Editing a nanobody against a carboxymuconolactone decarboxylase-like protein

Our target was a carboxymuconolactone decarboxylase-like domain-containing protein, and the site was a largely helical surface mixing hydrophobic side chains, acidic residues and accessible backbone.

The target sequence used was: MIDNINSGLKHFSNLSGDYGAKALAPIKEHFPELAEYIMGNAYGDVFQRTTIAADWKEIVVISALISMGQFDQLGVHYVMALSVGMTVDQIKGILLHLVPCVGAPRVITAFNVLLATLEEIQ

The binder, a nanobody, started as: QVQLQESGGGLVQAGGSLRLSCTTSGFKFRYNPMSWFRQAPGEEREFVGEIGIAASYTRYADSVKGRFTISRDNAKNTFYLQMNSLKTEDTAVYYCARGSLYTRPGYGEEYYSPWGQGTQVTVSS

Here is the predicted structure of the unmutated complex.
Amino acid sequence: MIDNINSGLKHFSNLSGDYGAKALAPIKEHFPELAEYIMGNAYGDVFQRTTIAADWKEIVVISALISMGQFDQLGVHYVMALSVGMTVDQIKGILLHLVPCVGAPRVITAFNVLLATLEEIQ
Amino acid sequence: QVQLQESGGGLVQAGGSLRLSCTTSGFKFRYNPMSWFRQAPGEEREFVGEIGIAASYTRYADSVKGRFTISRDNAKNTFYLQMNSLKTEDTAVYYCARGSLYTRPGYGEEYYSPWGQGTQVTVSS
């Protein structure tokens, strides 16, 4: 448990940098048990498994978040996708392929988050 | 103002090693892929290698694969080219450049901006 939490924090920081640290800070400060659970379970275990490559993991997560309408988490995963070698053009390709599945309004919202994320990391 | 400055070039004997540095300022280095190119006299600039935002993401030209290693230090806004088993054909001016977030560049210079001033590497026989 403790080893997974520390490993997860390192993995999260390596992929998301200051962008992710900013997103995590209020949860870590005000709801540390939730931050520890997410860091240990997701980033310290599941997201470090090697059955699929890192870019495939981000495709899965981005697609799932958009399908659920959960846009608050999307910026961090765009940064992580870029960090593992995906390009903005490839992320736009993922979004386009989601239109038949989730509809254009949801994809437009997801794209607006991408624009905001890119502006912040410039 | 975006600045890139190479250092560490010089004369080295074939089979030897050399480490180049590229120090950057004026942009968010942490969120940019970075690359090395080289240019021999009378030749066009040649892609050497690139390091992604995550340090484990690297790619290299076939001519240097296995001999050259790129690494980055985000705290120092600096990335490096470790050159081992140097050959006389590695003689060139070496340039660092910032890569693109938008597309996966091939070997073309047009996707890289800005560039450093270059540092000379000379490999003697």
């Amino acid at each position: 448990m403790i080893d997974n939490i520390n490993s997860g924090l390192k993995h999260f920081s390596n992929l998301s940098g200051d962008y992710g640290a900013k997103a995590l800070a209020p949860i870590k400060e005000h709801f540390p048990e939730l931050a520890e659970y997410i860091m240990g379970n997701a980033y310290g275990d599941v997201f470090q498994r090697t059955t699929i490559a890192a870019d495939w993991k981000e495709i899965v997560v981005i697609s799932a978040l958009i399908s659920m309408g959960q846009f608050d988490q999307l910026g961090v995963h765009y940064v992580m996708a870029l960090s593992v070698g995906m390009t903005v053009d490839q992320i736009k390709g993922i979004l386009l392929h989601l239109v038949p599945c989730v509809g254009a309004p949801r994809v437009i919202t997801a794209f607006n988050v991408l624009l905001a994320t890119l502006e912040e990391i410039q | 103002q975006v600045q890139l400055q190479e250092s560490g070039g010089g004369l080295v004997q074939a089979g030897g090693s050399l480490r180049l540095s590229c120090t950057t300022s004026g942009f968010k280095f942490r969120y940019n892929p970075m690359s090395w190119f080289r240019q021999a006299p009378g030749e066009e600039r040649e892609f050497v290698g690139e390091i992604g935002i995550a340090a484990s993401y690297t790619r290299y030209a076939d001519s240097v694969k296995g001999r050259f290693t790129i690494s980055r230090d985000n705290a120092k806004n600096t990335f490096y080219l470790q050159m081992n088993s140097l050959k006389t054909e590695d003689t060139a001016v070496y340039y660092c450049a910032r890569g693109s977030l938008y597309t996966r560049p091939g070997y073309g210079e047009e996707y890289y901006s800005p560039w450093g001033q270059g540092t000379q590497v000379t490999v003697s026989s």

Numbering ran sequentially along each chain, without an antibody scheme. All structures and effects on binding came from computation, and none was measured.

In the starting model, the nanobody's CDR1 loop reached from target Ser13 through Tyr19 across to Val79 and the chain end at Gln122. CDR2 lay against target Leu82 and Ser83, and CDR3 ran alongside target Gly85 through Gln90. A script chose the edits, and each candidate was built on and compared with the baseline, the best design up to that point.

1. We began with K28S+Y31W in CDR1. Lys28 had hydrogen-bonded to the backbone of target Glu120 and Gln122. Tyr31 had bonded to the backbone of target Asp18 and Tyr19 while resting against Val79 and Ile121. The candidate ranked far worse and could not be placed reliably. Serine may have been too short, or tryptophan too bulky.

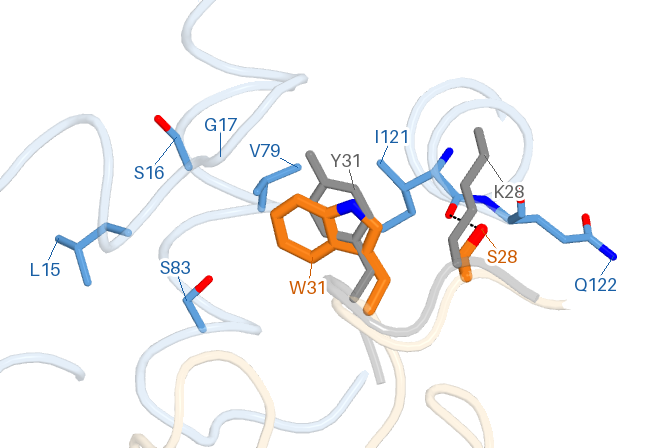
Y31W+K28S near target Ser16, Val79, Ile121 and Gln122, with old side chains gray, new ones orange and target residues blue. These views use one predicted model apiece and draw its polar contacts as dashes; the text follows the consensus of the predictions, so the two can differ.

2. Next came R30Q+L101F. Binder Arg30 had hydrogen-bonded to the backbone of target Ser13 and Asn14, and Leu101 in CDR3 had paired backbone to backbone with target Val88. Predicted affinity was lower, and the binding geometry was uncertain. Glutamine lacked arginine's reach and charge, while a rigid ring might have disturbed the backbone pairing.

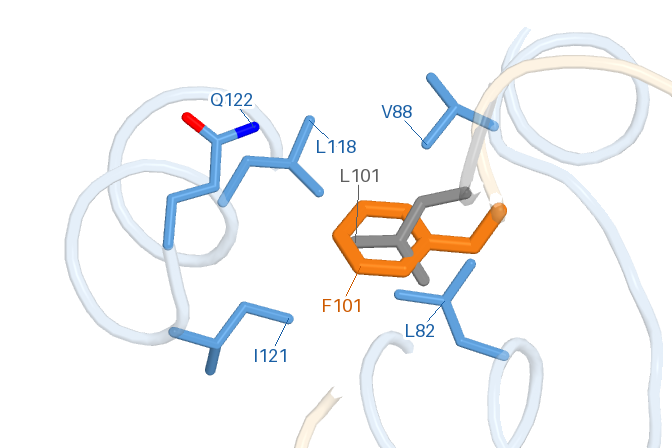
L101F beside target Leu82, Val88, Leu118 and Ile121.

3. L101W+Y102M changed neighbors in CDR3. Leu101 had made that backbone bond, and Tyr102 had leaned on target Val88 while its main chain bonded to that of Asp89. The pair was predicted to diminish binding sharply. No dependable arrangement emerged, so crowding by tryptophan and loss of the tyrosine ring remained only possible causes.

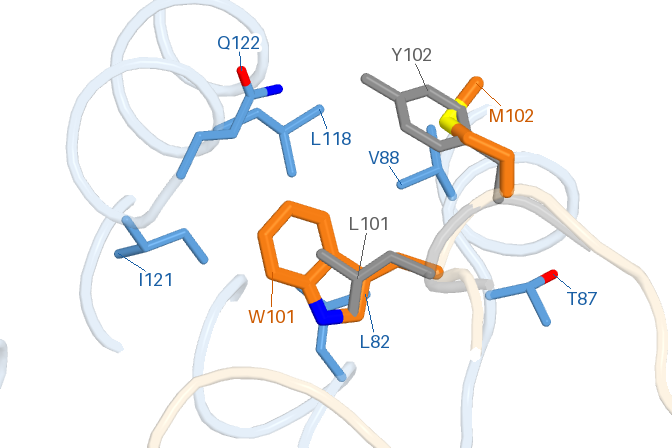
L101W+Y102M with target Leu82, Thr87, Val88 and Leu118.

4. A54S+Y57K+T103D spanned CDR2 and CDR3. Ala54 had sat against target Ser83, sharing a backbone hydrogen bond. Tyr57 had only grazed target Val84, as Thr103 had target Thr87 and Asp89. This candidate ranked better, and all three edits entered the baseline. Lys57 now lay against target Val84 and bonded to its backbone. Asp103 hydrogen-bonded to target Thr87 and, through its own backbone, to Asp89. These gains presumably outweighed the like charges of the two aspartates, a fainter contact from Ser54, and the loss of bonds from Tyr102 to target Asp89 and Arg104 to target Gly85. No single edit could take the credit.

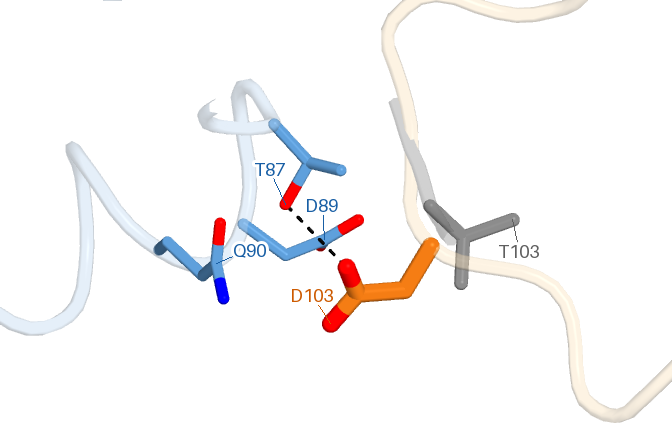
T103D beside target Thr87, Asp89 and Gln90.

5. In K28V+I53N, the binder's Lys28 had bonded to the backbone of target Glu120 and lain along Ile121 and Gln122, while Ile53 had covered target Leu82 and Ser83. The edits were predicted to destabilize the complex, leaving no trustworthy pose. Valine could not offer lysine's side-chain hydrogen bond, and polar asparagine was probably a poor partner for the target's leucine.

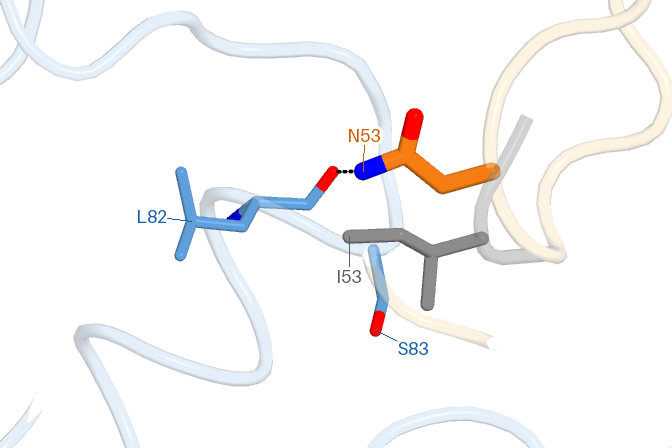
I53N next to target Leu82 and Ser83.

6. Then we had S54T+G108A. Ser54 had just brushed target Ser83, and Gly108 in CDR3 had made no lasting target contact. Predicted affinity was much higher, and both edits were carried forward. Thr54 nestled against target Ser83 and hydrogen-bonded to its backbone, and binder Tyr102 gained contact with target Asp89. Ala108 still had no steady partner. Threonine's extra methyl may have improved the fit, but alanine could also have helped by restricting the loop's flexibility.

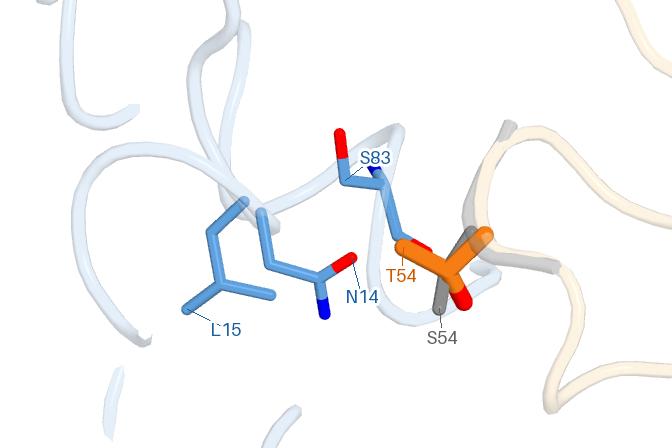
S54T with target Asn14, Leu15 and Ser83.

7. K57Y+D103K restored a tyrosine and reversed a charge. By now Lys57 had only a glancing contact with target Val84, whereas Asp103 had kept its bonds to target Thr87 and Asp89. The result ranked far worse. Tyr57 rested on target Val84 and Gly85, and Lys103 touched target Asp89 without the former hydrogen bonds. Although Tyr102 regained its backbone bond, CDR1 lost contacts with target Asn14, Ser16 and Ile121. You might have expected lysine to suit a nearby aspartate, but hydrogen-bond geometry may have mattered more than charge.

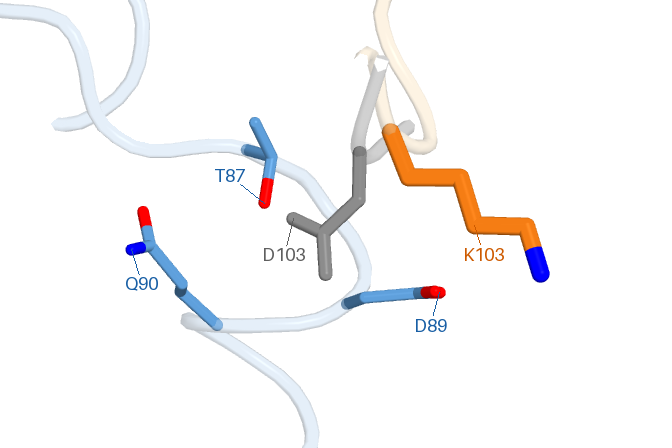
D103K near target Thr87, Asp89 and Gln90.

8. Y31L+Y102I made two aromatic residues aliphatic. Tyr31 had bonded to the backbone of target Ser16, Asp18 and Tyr19 and contacted Val79 and Ile121. Tyr102 had lain over target Val88 and Asp89. Predicted affinity fell steeply, and the nanobody's placement was unresolved. Both replacements were hydrophobic, so greasiness alone seemed a poor substitute for tyrosine's ring and hydroxyl at one or both positions.

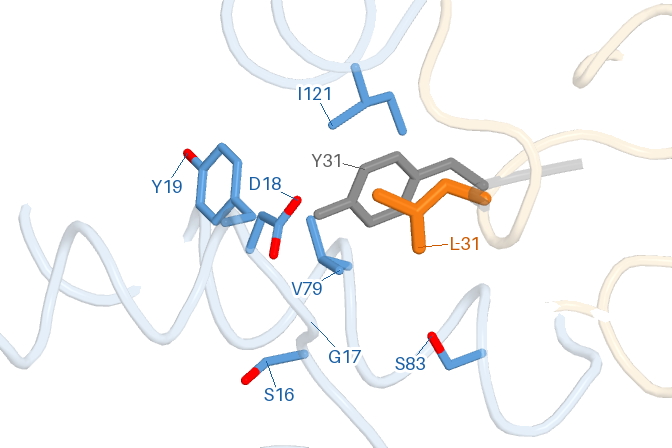
Y31L among target Ser16, Asp18, Tyr19, Val79 and Ile121.

9. With R30S+D103K, we looked at Arg30, which had reached the backbone of target Ser13 and Asn14, and Asp103, the partner of target Thr87 and Asp89. This combination was predicted to destabilize the complex greatly. There were no reliable contacts to inspect. Lys103 had now appeared in two large setbacks, though shortening Arg30 could equally have explained this one.

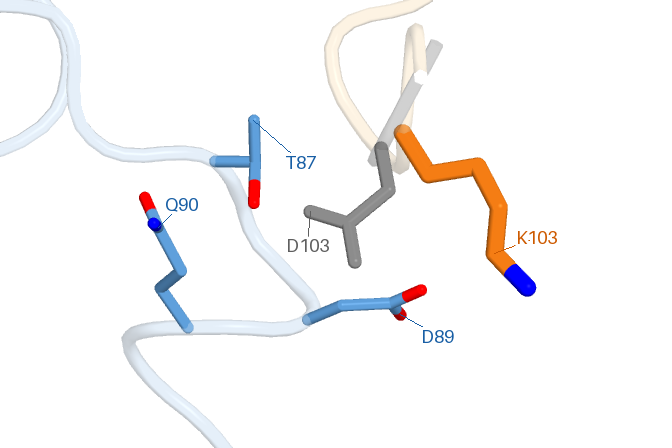
D103K alongside target Thr87, Asp89 and Gln90.

10. R30F+Y102S put a ring in CDR1 and took one from CDR3. Arg30 had bonded to target Ser13 and Asn14, and Tyr102 had covered target Val88 and Asp89. The candidate ranked far worse, without a convincing docked structure. Phenylalanine's side chain could not donate arginine's hydrogen bonds, and serine offered little surface for packing, so either might have been responsible.

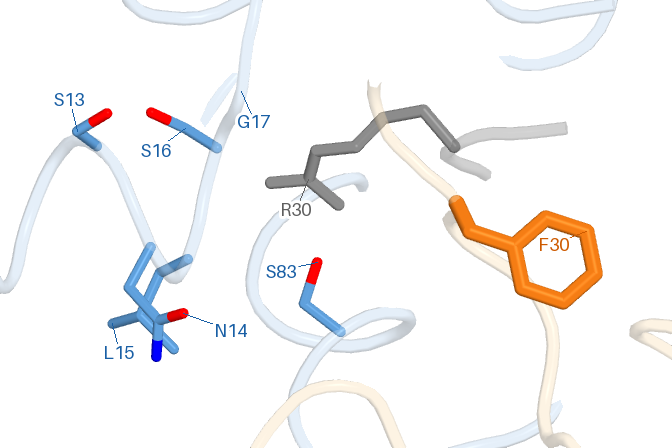
R30F beside target Ser13, Asn14, Gly17 and Ser83.

11. K28V+R30Y+L101Y changed three binder residues that had hydrogen-bonded to target backbone: Lys28 at Glu120, Arg30 at Ser13 and Asn14, and Leu101 at Val88. Together they were predicted to diminish binding severely. The pose was again in doubt. Losing the long basic side chains was one plausible cause, and another was a ring at position 101, as in candidates 2 and 3.

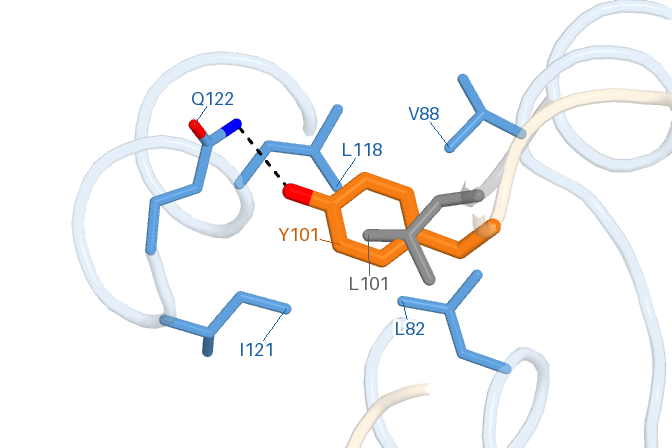
L101Y with target Leu82, Val88, Leu118 and Ile121.

12. N32H+T54S involved Asn32 in CDR1, which had lacked a consistent target contact, and Thr54, which had touched and bonded to target Ser83. The edits were predicted to boost binding, and this became the baseline. His32 now rested against target Gln122, while Ser54 only skimmed Ser83. The histidine ring probably added enough contact to offset that loss. Evidently a high rank did not require threonine, which raised the possibility that Ala108 had contributed in candidate 6.

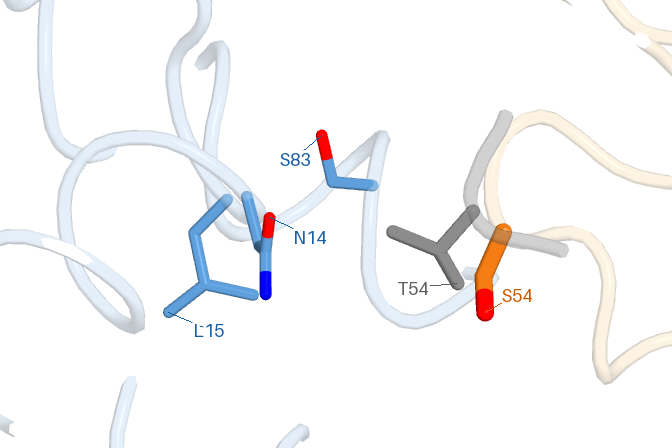
T54S near target Asn14, Leu15 and Ser83.

13. Y31N+Y102H brought us back to the tyrosines. Tyr31 had linked the target backbone around Asp18 with Val79 and Ile121, and Tyr102 had contacted target Val88 and Asp89. This one ranked worse. His102 kept both contacts and added a hydrogen bond to target Asp89, and Arg30 gained bonds to target Leu15 and Ser83. Asn31, however, reached only target Ile121, touching it and bonding to its backbone. Losing Tyr31's span likely cost more than the new bonds returned.

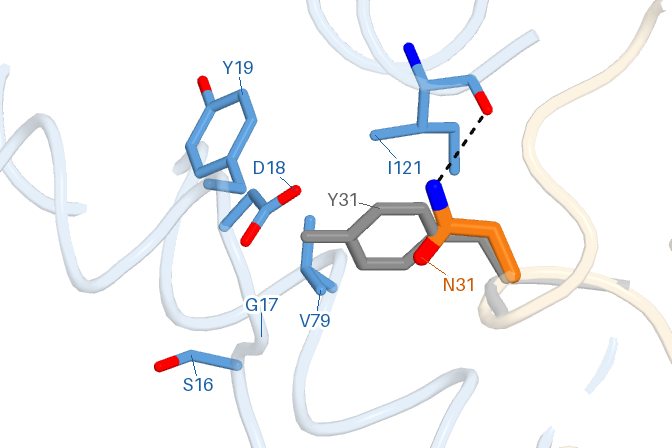
Y31N amid target Ser16, Asp18, Tyr19, Val79 and Ile121.

14. In S54T+K57V+L101D, Ser54 and Lys57 had lightly touched target Ser83 and Val84, respectively, and Leu101 had paired with the backbone of target Val88. Predicted affinity was far lower, with no well-defined binding mode. Since Thr54 had belonged to an earlier baseline, suspicion fell on the other edits, especially a charged aspartate placed near hydrophobic target side chains.

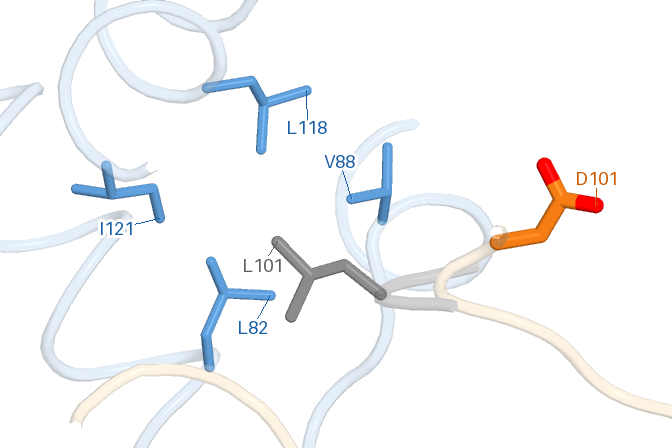
L101D, laid onto the baseline's pose, near target Leu82, Val88, Leu118 and Ile121.

15. K28F+H32T altered two residues facing the target's chain end. Lys28 had engaged target Glu120 through Gln122, and His32 had met Gln122. The prediction was a strongly destabilized complex, whose contacts could not be read with confidence. Phenylalanine lacked lysine's amino group and threonine lacked histidine's flat face, and either loss may have loosened CDR1.

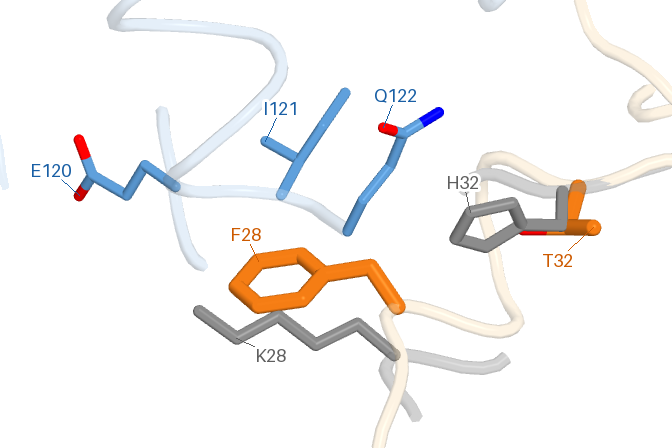
K28F+H32T beside target Glu120, Ile121 and Gln122.

16. R30S+Y31E+L101H edited CDR1 and CDR3 together. Arg30 had bonded to target Ser13 and Asn14 and also touched Gly17, Tyr31 had bridged the target's Asp18 region to Val79 and Ile121, and Leu101 had paired with target Val88. The candidate ranked far worse and yielded no credible pose. Lost backbone bonds and polar groups near hydrophobic surface were reasonable explanations, but we could not separate them.

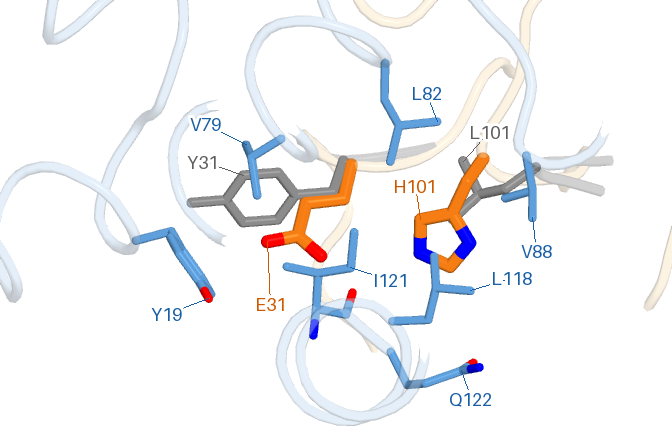
Y31E+L101H, laid onto the baseline's pose, with target Tyr19, Val79, Leu82, Val88 and Ile121.

The best design overall was candidate 12, which carried N32H+A54S+Y57K+T103D+G108A. It ranked far better than the start, and its interface was predicted with confidence.

Its sequence was: QVQLQESGGGLVQAGGSLRLSCTTSGFKFRYHPMSWFRQAPGEEREFVGEIGISASKTRYADSVKGRFTISRDNAKNTFYLQMNSLKTEDTAVYYCARGSLYDRPGYAEEYYSPWGQGTQVTVSS

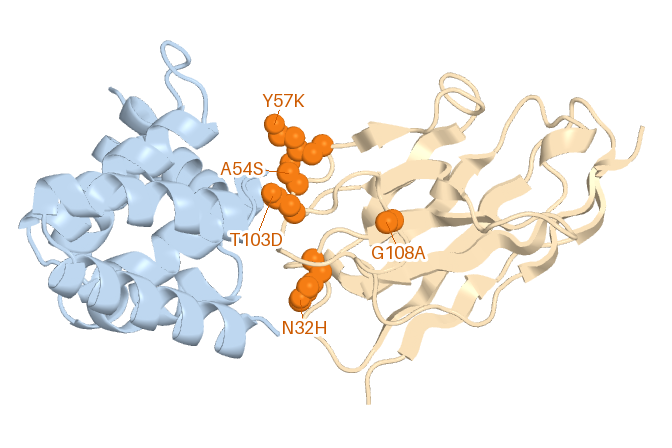
The whole final complex, with the target pale blue, the binder pale orange and side chains that differ from the start as orange spheres.

So what did this target want? The predictions favored hydrogen bonds to its backbone, backed by hydrophobic contact. In CDR1, that meant long basic side chains, Lys28 at target Glu120 and Arg30 at target Ser13 and Asn14. It also meant Tyr31, whose ring and hydroxyl joined the target's Val79 and Ile121 to the backbone around Asp18, and a histidine at position 32 against target Gln122.

Elsewhere, the predictions favored aliphatic Ile53 by target Leu82, aliphatic Leu101 and a ring at position 102 by target Val88, and a short hydrogen-bond acceptor, Asp103, at target Thr87. Binder position 54 accommodated small residues, while the contributions of Lys57 and Ala108 stayed unclear.

The changes to avoid, by these predictions, were short or aromatic replacements for Lys28 and Arg30, loss of Tyr31, a polar residue at binder position 53, rings or an acid at 101, and lysine at 103, however inviting target Asp89 looked. Because every candidate combined edits, each of these preferences remained an inference.